# Minibinder mutants against a ketoreductase domain-containing protein

The target was a ketoreductase (KR) domain-containing protein from leotiomyceta.

Target sequence: MDPSFDSRAQFPSHNEPRVWVITAGDSPIGISVARQVLAHGDYAFLGLAHTALERDERRRREFDAFLAEVEGHRAEGWERRMKTVPLDIRMMGECQAVIADAVATFGRVDILLCCTSQALIGTVEELSASTQTMNLVRDQFEINYFGPLNIIKAVLPYMRRERSGHVMILSGITAHIGTPGLGMYCAAGWALEGFCDSLAYEIAPFNVKLTIFQCSIEIGILTNLVTSVPPIFPAYSPANNQAPLFRGILNHLVPQLPDAAGSYGSPASPSATRDESARVSSIENGPFSAPEVVSMHPPLSSAHLEVLVSETVYAITSIGGHENPPSRHIVGQEGVASIKEKLKTVSEELEDFIQASFAVDVGADSDIMPGMNEGS

Starting binder: MSEEKKKLLKRREYIKKYLDKIEKYYEKLQKEQEENGDGSYITRLQMRYVKTMMLYAKEFIKILDKFLKLV

Modelled complex:
Amino acid sequence: MDPSFDSRAQFPSHNEPRVWVITAGDSPIGISVARQVLAHGDYAFLGLAHTALERDERRRREFDAFLAEVEGHRAEGWERRMKTVPLDIRMMGECQAVIADAVATFGRVDILLCCTSQALIGTVEELSASTQTMNLVRDQFEINYFGPLNIIKAVLPYMRRERSGHVMILSGITAHIGTPGLGMYCAAGWALEGFCDSLAYEIAPFNVKLTIFQCSIEIGILTNLVTSVPPIFPAYSPANNQAPLFRGILNHLVPQLPDAAGSYGSPASPSATRDESARVSSIENGPFSAPEVVSMHPPLSSAHLEVLVSETVYAITSIGGHENPPSRHIVGQEGVASIKEKLKTVSEELEDFIQASFAVDVGADSDIMPGMNEGS
Amino acid sequence: MSEEKKKLLKRREYIKKYLDKIEKYYEKLQKEQEENGDGSYITRLQMRYVKTMMLYAKEFIKILDKFLKLV
């Protein structure tokens, strides 16, 4: 049974069609959510990142096929209920213009879904090796942190005035679980969740809701652009480093994707096929072992991407616009298990060292503390 | 059985063997921790991350299983 077919979206009850603004609406998750939104009878205003469309012919054809699908549902009104515009969420002015356009076009914004994400891979020392790599670190924060802040800031005046709205952001378990060699991606996610936690208190009096979706690592990585910096320090190689790095994990997993052609990284393919030694190294080291910066969208077809994102899309459509949504929703059984394990670890360490933490609490009422008199 | 299905099963087997290797490494770290009582700082951190590696491999196997249903 096809899970996406079996799990037709279960939107919360509502009386009027809702207006969704979706960033990175040309991403696999963005496309899949937009399809469900339109099929449900709601409006979809898509901000297009264009990153995948410009870099990956397969992703471009898939988005074009989605546009044709929308046109094919003209009798159901899909074309009238959708609009697409370019949107670079790093630019505050574009965010403001896109939200204003959504309001002018569809009258309101009920739900903001921020799907924009990219991942940077490298150890801290690798990321500090050149001006190029330091700029990639800043881009990680521009895309994954400041961008979402911009589009949220743009939408809030409208939602506040309407006293209605639901802000939804995509995050991952990496916002709570540190991963060696993925530190900047993790940090940007943690920062965004910290901002959202604070913001939720500020906007609750205006009946504006905020939900953080904590997706599995493979969703955040496999559906988005992945950039890896050169592994230039032998001390961090798998042979010399007892702490396995995320690059190594991906080098084992990505070649096993169904549309992986045995190539690892586009620019090196002709050279790799002509060098027996390079071919063996490529297989053992994987696509992110190249001596230069590698940026790629993991090789997945439209059918595989639809299956990959289906669980997350179901969660988004089941929660979006809910009158009493969760503050955080963890997507997937393994995600739940990992958060439970993290909580157990933190709790155990807290108890192991709790007396040292209390030692600095002496000044609050030190004159009459029994332990202080006993120690005397 | 289709060629696509055979390829996916072979890829799944590769990841399963990788997961088995990671699980054995975790068991080695557990024994090292038991020998040191509380375990060394490095061993504790390695055990936490190796569990995360197992999570990623398990999630990937589930993804491959979903793809197998398409074939």
């Amino acid at each position: 049974m096809d899970p996406s077919f079996d799990s037709r979206a279960q939107f919360p009850s509502h009386n009027e069609p809702r207006v969704w603004v979706i960033t990175a609406g040309d991403s696999p998750i963005g496309i899949s959510v937009a399809r469900q939104v339109l099929a449900h009878g709601d409006y979809a205003f898509l901000g297009l990142a264009h990153t995948a469309l410009e870099r990956d012919e397969r992703r471009r054809r898939e988005f074009d096929a989605f546009l044709a699908e929308v046109e094919g549902h003209r009798a159901e009104g899909w074309e009238r209920r959708m609009k697409t515009v370019p949107l670079d969420i790093r630019m505050m002015g574009e965010c403001q213009a896109v939200i204003a356009d959504a309001v002018a076009t569809f009258g309101r914004v009920d739900i903001l879904l921020c799907c924009t994400s990219q991942a940077l891979i490298g150890t801290v020392e690798e990321l500090s090796a050149s001006t190029q790599t330091m700029n990639l670190v800043r881009d990680q924060f521009e895309i994954n942190y400041f961008g979402p802040l911009n589009i949220i800031k743009a939408v809030l005046p409208y939602m506040r005035r309407e006293r209605s709205g639901h802000v939804m952001i995509l995050s991952g378990i990496t916002a709570h679980i540190g991963t060696p060699g993925l530190g900047m991606y993790c940090a940007a996610g943690w920062a965004l969740e910290g901002f959202c936690d604070s913001l939720a208190y500020e906007i609750a009096p205006f009946n504006v809701k905020l939900t953080i979706f904590q997706c599995s690592i493979e969703i955040g990585i496999l559906t988005n652009l992945v950039t890896s910096v050169p592994p230039i320090f032998p001390a961090y190689s798998p042979a010399n480093n007892q702490a396995p790095l995320f690059r190594g994990i991906l080098n084992h997993l990505v070649p096993q994707l169904p549309d992986a052609a045995g190539s690892y990284g586009s620019p090196a393919s002709p050279s790799a096929t002509r060098d027996e030694s390079a071919r063996v190294s490529s297989i053992e080291n994987g696509p992110f072992s190249a001596p230069e910066v590698v940026s790629m969208h993991p090789p997945l077809s439209s059918a595989h991407l639809e299956v990959l994102v289906s669980e997350t899309v179901y969660a988004i459509t089941s929660i979006g616009g809910h009158e009493n949504p969760p503050s955080r929703h963890i997507v997937g059984q393994e995600g739940v298990a990992s958060i439970k394990e993290k909580l157990k670890t933190v709790s155990e360490e807290l108890e192991d060292f709790i007396q040292a933490s209390f030692a600095v609490d002496v000044g609050a009422d030190s004159d009459i503390m029994p332990g202080m008199n006993e120690g005397s | 059985m289709s060629e696509e299905k055979k390829k996916l099963l072979k890829r799944r087997e590769y990841i399963k063997k990788y997961l088995d290797k990671i699980e054995k490494y975790y068991e080695k770290l557990q024994k090292e921790q038991e020998e040191n009582g509380d375990g060394s700082y490095i061993t504790r951190l390695q055990m936490r991350y190796v569990k995360t590696m197992m999570l990623y491999a398990k999630e990937f196997i589930k993804i491959l299983d979903k793809f197998l249903k398409l074939v």

Every structure and reported effect below came from a computed model of the interface, and none was measured.

## Phe60→Gln and Phe67→Val

The Phe60→Gln, Phe67→Val mutant was predicted to bind more weakly than its parent, the starting binder. On binder helix 2, Phe60 had rested against the target's Leu253, Gln256 and Leu257, whereas polar Gln60 met Leu253 and Glu218. Val67 kept the target's His304 and Val307 but fell short of Pro258 and Leu300. Reduced nonpolar coverage probably explained why the parent stayed.

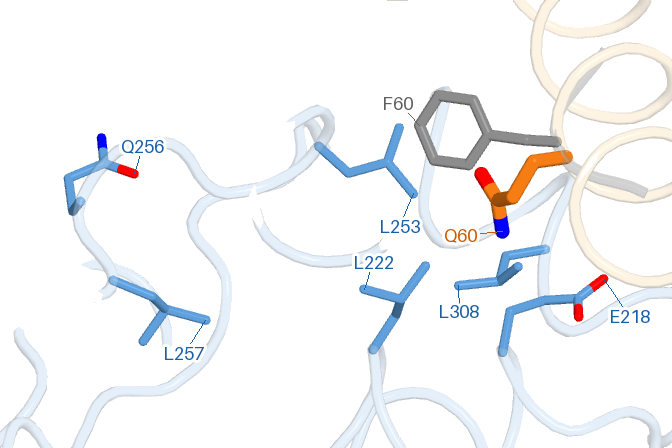
Phe60→Gln near target Glu218, Leu253 and Leu257, with the old side chain gray, the new one orange and target residues blue. Throughout, dashed lines are the polar contacts of just the one model drawn; only those that persist from model to model count as bonds in the text.

## Arg11→Phe and Arg48→Ile

With Arg11→Phe and Arg48→Ile, predicted binding was essentially unaffected. Arg11, on helix 1, had hydrogen-bonded to the target backbone at Leu257, Pro258 and Ala260. In a shifted pose, Phe11 lay against target His252, Leu253 and Gln256 instead. Ile48, on helix 2, still touched target Thr345 but gave up the salt bridge to Glu349. New packing may have offset the lost polar bonds, and the parent was retained.

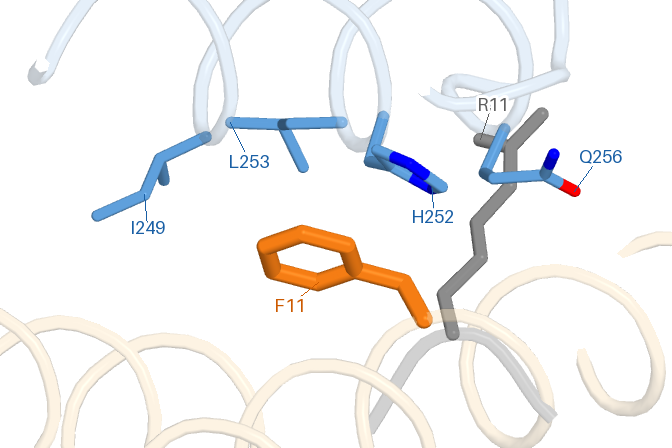
Arg11→Phe near target His252, Leu253 and Gln256, with the old binder laid onto the new pose.

## Tyr18→Ser and Phe60→Ile

The binder bearing Tyr18→Ser and Phe60→Ile was expected to stick about as well as the parent. Ser18, on helix 1, lost the tyrosine's contact with target His252, and Ile60 kept only Leu253. The binder's Ile15 moved from Leu253 to Ile249 and His252, perhaps compensating. Neither mutation was kept, although both rings appeared replaceable in this parent.

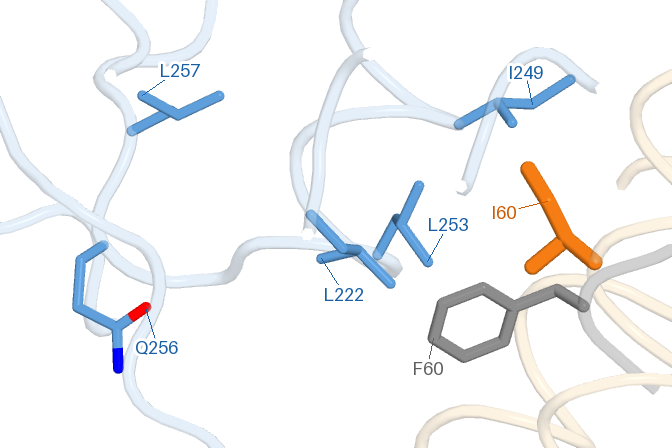
Phe60→Ile near target Leu253, Gln256 and Leu257.

## Glu4→Phe and Glu59→Asn

With Glu4→Phe and Glu59→Asn, the computed affinity fell sharply, and the pair was discarded. Glu4, early in helix 1, had only grazed target His304. Glu59, on helix 2, had lain against target Glu218 and Glu334 despite sharing their charge. The mutant could not be placed reliably on the target, and the old contacts did not explain so large a loss, although asparagine is a poor helix former.

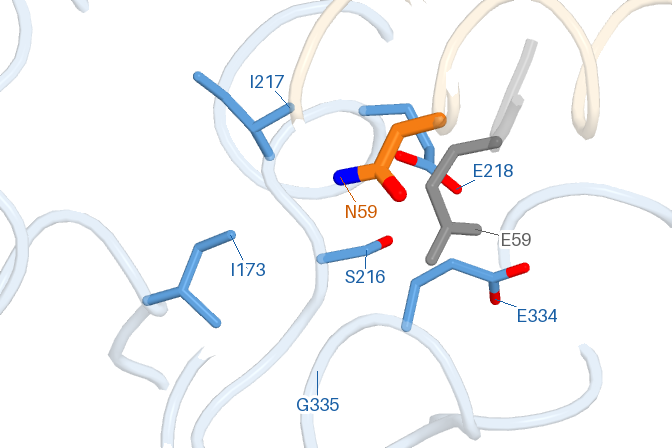
Glu59→Asn near target Ile217, Glu218 and Glu334.

## Tyr14→Glu and Lys66→Leu

In the model, Tyr14→Glu with Lys66→Leu weakened the interface, so the parent stood. Tyr14, on helix 1, had hydrogen-bonded to target His252 and leaned on Gln256; Glu14 did neither and touched Val280. Leu66, late in helix 2, kept the lysine's contact with target Val307 and added Met1. Losing the tyrosine's interactions was a plausible cause, but so was removing a positive charge near target Glu311.

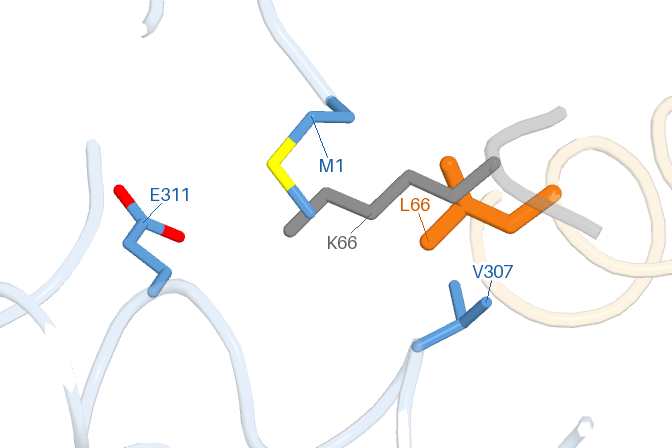
Lys66→Leu near target Met1, Val307 and Glu311.

## Leu55→Phe and Phe60→Ala

For Leu55→Phe with Phe60→Ala, the predicted consequence was a loss in binding. Phe55, on helix 2, added target Ile173 and Ser338 to the leucine's contact with Glu334, but Ala60 merely brushed Ile249 and Leu253. The binder's Lys62 also lost its salt bridge to Glu334. The added ring apparently could not make up for these losses, and neither mutation was retained.

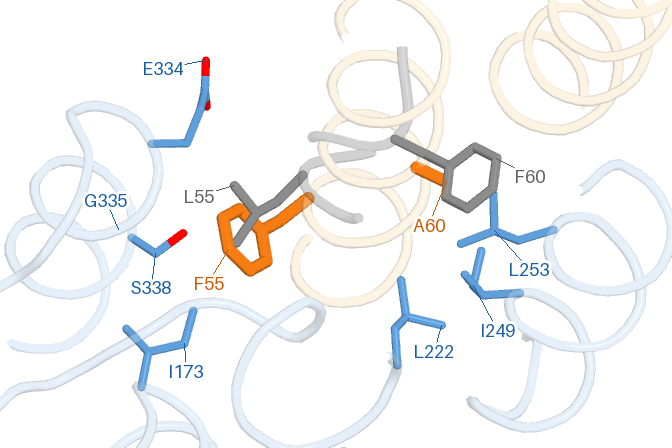
Leu55→Phe and Phe60→Ala near target Ile173, Leu253, Glu334 and Ser338.

## Tyr56→Leu and Ile63→His

The Tyr56→Leu, Ile63→His mutant was expected to show weaker binding than the parent and was set aside. Tyr56, midway along helix 2, had nestled among target Ile173, Ile217 and Phe246 and hydrogen-bonded to Thr179. Leu56 kept only Ile217 and Phe246. His63 preserved the isoleucine's contacts with target Glu218 and Leu308 and added a hydrogen bond to Glu218. That bond seemingly did not repay the loss of the tyrosine, or histidine carried its own cost beside Leu308.

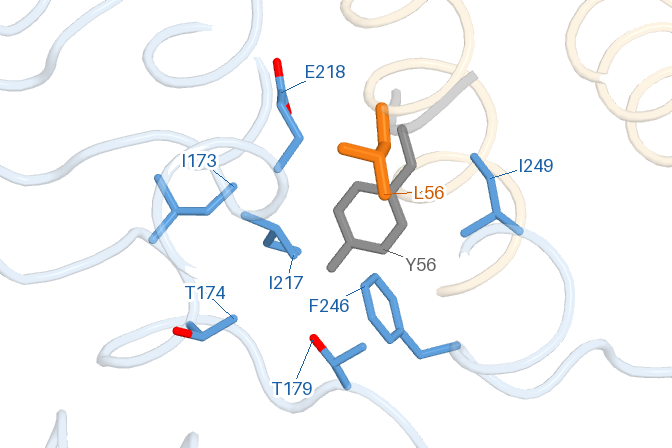
Tyr56→Leu near target Ile173, Thr179, Ile217 and Phe246.

## Tyr56→Ser and Lys62→Ile

Under Tyr56→Ser and Lys62→Ile, predicted binding suffered badly, and the parent was kept. No dependable binding arrangement emerged. Serine was too small to fill the tyrosine's largely nonpolar site, and isoleucine could not reproduce the salt bridge from Lys62 to target Glu334. The result fitted a need for bulk at position 56, without isolating it.

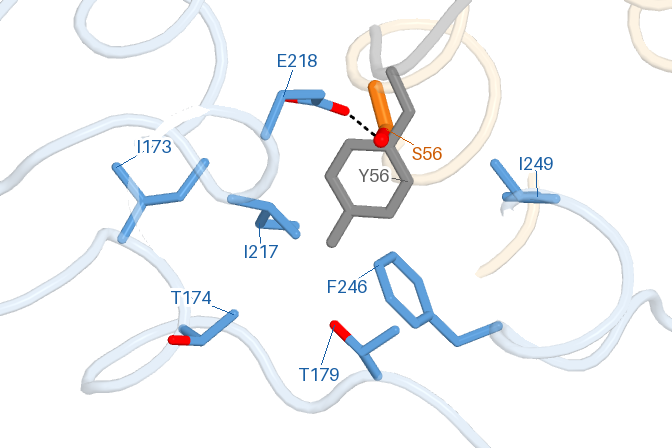
Tyr56→Ser near target Ile173, Thr179, Ile217 and Phe246.

## Phe60→Met and Phe67→Leu

The binder carrying Phe60→Met and Phe67→Leu was modelled as sticking far less well than the parent and was dropped. Its position on the target was uncertain. Both replacements were hydrophobic, but neither offered the flat ring that had covered target Leu253 and Leu257 or Pro258 and Leu300. Both mutants lacking Phe67 had now fared poorly, though the contacts did not explain why this milder pair did worse than glutamine and valine.

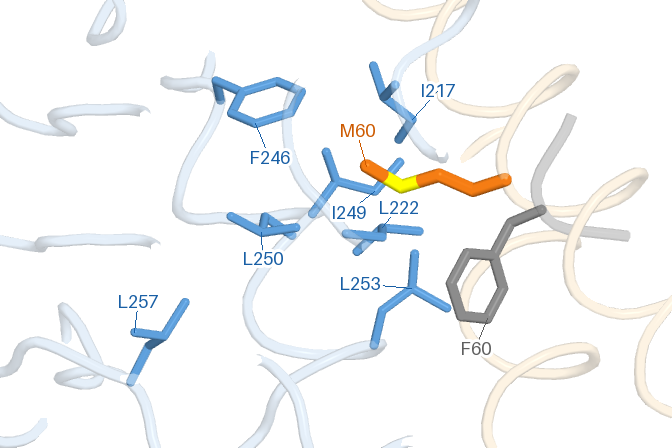
Phe60→Met near target Leu222, Leu253 and Leu257.

## Ile42→Asn and Phe60→Tyr

With Ile42→Asn and Phe60→Tyr, the expected affinity dropped, leaving the parent in place. Position 42, on helix 2, made no lasting target contact before or after. Tyr60 met target Ile249 and Leu253 but lost Gln256 and Leu257. Its hydroxyl may have suited this greasy patch poorly, although Asn42 could also have unsettled the helix.

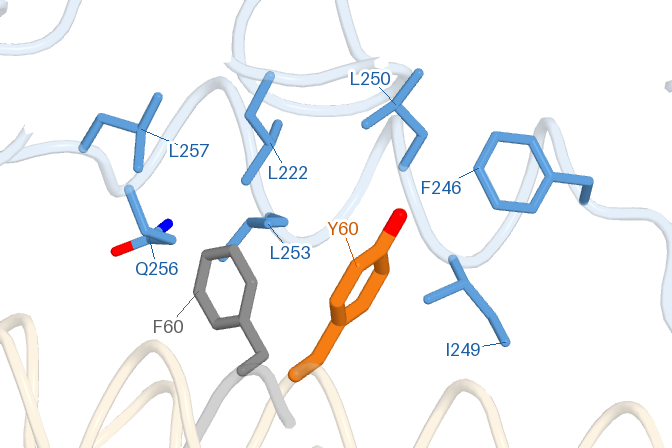
Phe60→Tyr near target Ile249, Leu253 and Leu257.

## Thr52→Ile and Met53→Glu

According to the model, Thr52→Ile with Met53→Glu strengthened the interface, and this mutant became the parent. On helix 2, Ile52 kept the threonine's contact with target Ile177 and added Thr179, while Glu53 lay against Pro244 and Ile249 as methionine had. The pose shifted, bringing binder Tyr18 onto target Leu253, binder Leu55 onto Ile173 and binder Lys58 onto Glu334. A more hydrophobic neighbor for Ile177 may have helped, as may the broader reseating.

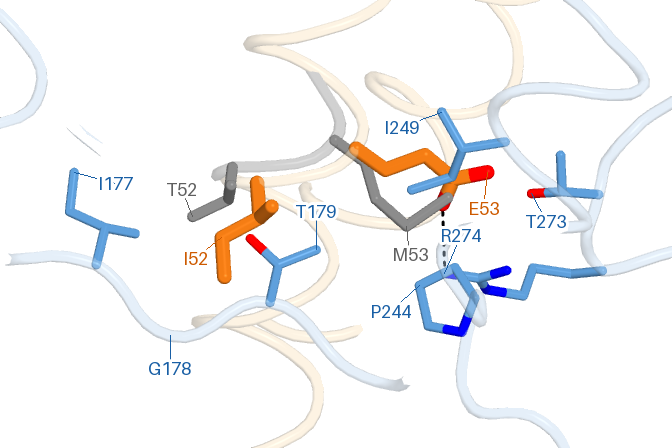
Thr52→Ile and Met53→Glu near target Ile177, Thr179, Pro244 and Ile249.

## Glu53→Gln and Lys66→Leu

The computed effect of Glu53→Gln with Lys66→Leu was a loss in binding, and the pair was not adopted. Gln53 preserved the contacts with target Pro244 and Ile249. In the new parent, however, Lys66 had formed salt bridges with target Glu218 and Glu311, and Leu66 kept only the packing against Val307. Binder Tyr14 also lost its hydrogen bond to His252. This second setback involving Leu66 suggested that the positive charge mattered, though the charge at 53 had been removed too.

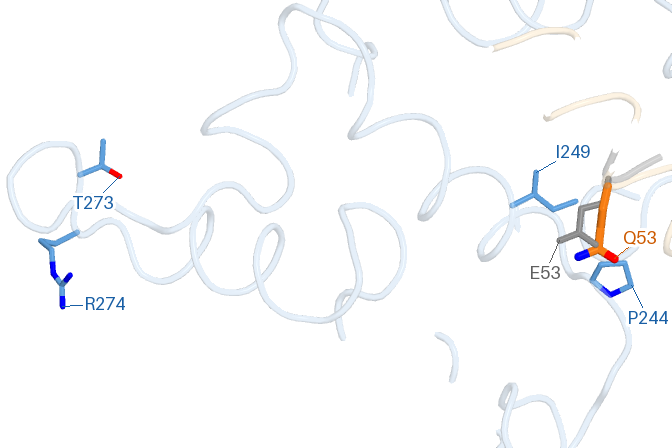
Glu53→Gln near target Pro244, Ile249 and Arg274.

## Lys7→Glu and Lys66→Arg

The Lys7→Glu, Lys66→Arg mutant was predicted to bind more strongly than the parent and replaced it. Lys7, on helix 1, had only skimmed target Pro258, and Glu7 found no consistent partner. Arg66 kept both salt bridges and the contact with target Val307. Arginine's broad charged group may have engaged the glutamates better, but the contacts did not explain the gain, and binder Ile52 even lost target Thr179.

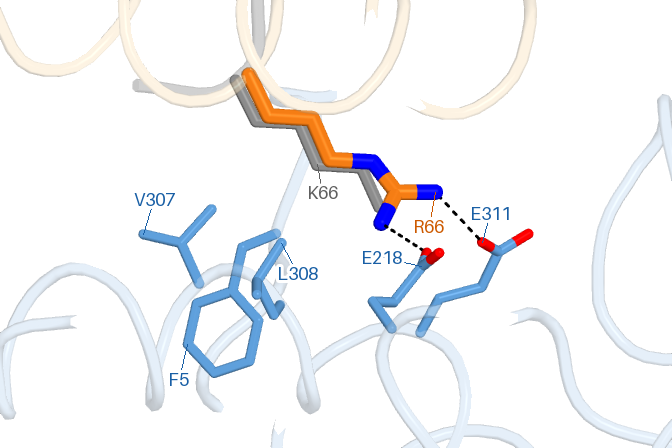
Lys66→Arg near target Glu218, Val307 and Glu311.

## Glu59→Ile and Ile63→Leu

With Glu59→Ile and Ile63→Leu, modelled binding improved, and both mutations were carried forward. Ile59 lay against target Ile217 and Glu334, as the glutamate had, without placing a negative charge beside Glu218. Leu63 kept target Leu308 and traded Glu218 for Ile217. Less repulsion and more hydrophobic cover for Ile217 were likely reasons. Removing the charge was no guarantee, since the mutant containing Asn59 had fared badly.

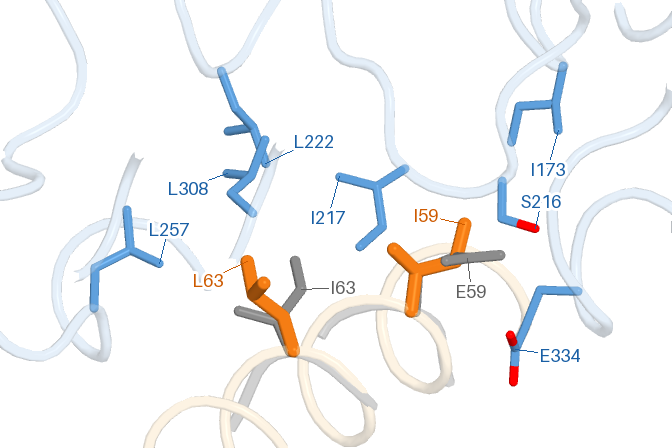
Glu59→Ile and Ile63→Leu near target Ile217, Leu308 and Glu334.

## Arg11→Leu and Tyr18→Phe

The binder with Arg11→Leu and Tyr18→Phe was expected to hold the target far more weakly than the parent and was rejected. Arg11 had hydrogen-bonded to target Ser263 and the Leu257 backbone; in a shifted pose, Leu11 lay against His252 and Leu253 instead. Phe18 left those two residues and scarcely reached Ile249, while binder Tyr14 lost its bond to His252. Helix 1 appeared to have slipped. Earlier replacements at 11 and 18 had been tolerated, so the damage probably depended on this parent or this combination.

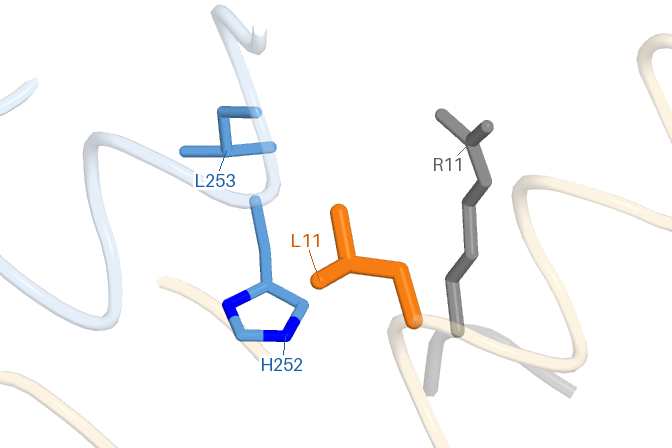
Arg11→Leu near target His252 and Leu253, with the old binder laid onto the new pose.

## The resulting binder

The best design carried Lys7→Glu, Thr52→Ile, Met53→Glu, Glu59→Ile, Ile63→Leu and Lys66→Arg. It was predicted to bind far better than the start, with a confidently modelled interface. In that model, binder Glu53 also formed a salt bridge with target Arg279, and binder Glu7 touched target Ser263.

Final binder: MSEEKKELLKRREYIKKYLDKIEKYYEKLQKEQEENGDGSYITRLQMRYVKIEMLYAKIFIKLLDRFLKLV

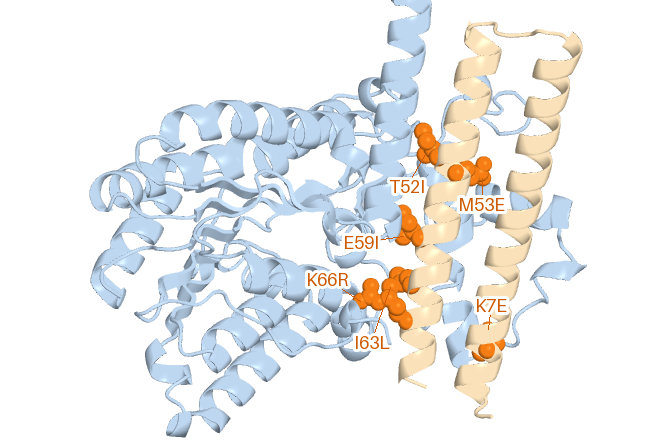
The whole final complex, with the target pale blue, the binder pale orange and side chains that differ from the start as orange spheres.

## What the predictions favored

Because mutations came in pairs, each single-position preference remained an inference. The predictions favored a hydrophobic face on binder helix 2: Ile52 against target Ile177, Ile59 and Leu63 around Ile217, and Phe67 across Pro258, Leu300, His304 and Val307. At its center, Tyr56 supplied both bulk and a hydrogen bond to target Thr179. Position 60 suited a sizeable nonpolar residue near target Leu253, with phenylalanine retained and isoleucine tolerated.

Around that face, the favored design matched charges: binder Arg66 with target Glu311, Lys62 with Glu334, Lys51 with Glu341, Arg44 and Arg48 with Glu349, and Glu53 with Arg279. On helix 1, Arg11, Tyr14 and Tyr18 held the target stretch from His252 to Ser263 through hydrogen bonds and packing.

The predictions argued against shrinking Tyr56 or Phe67, placing alanine or polar groups at 60, leaving an acid at 59 beside target Glu218, removing the positive charge at 66, and stripping the polar groups from 11 and 18 together.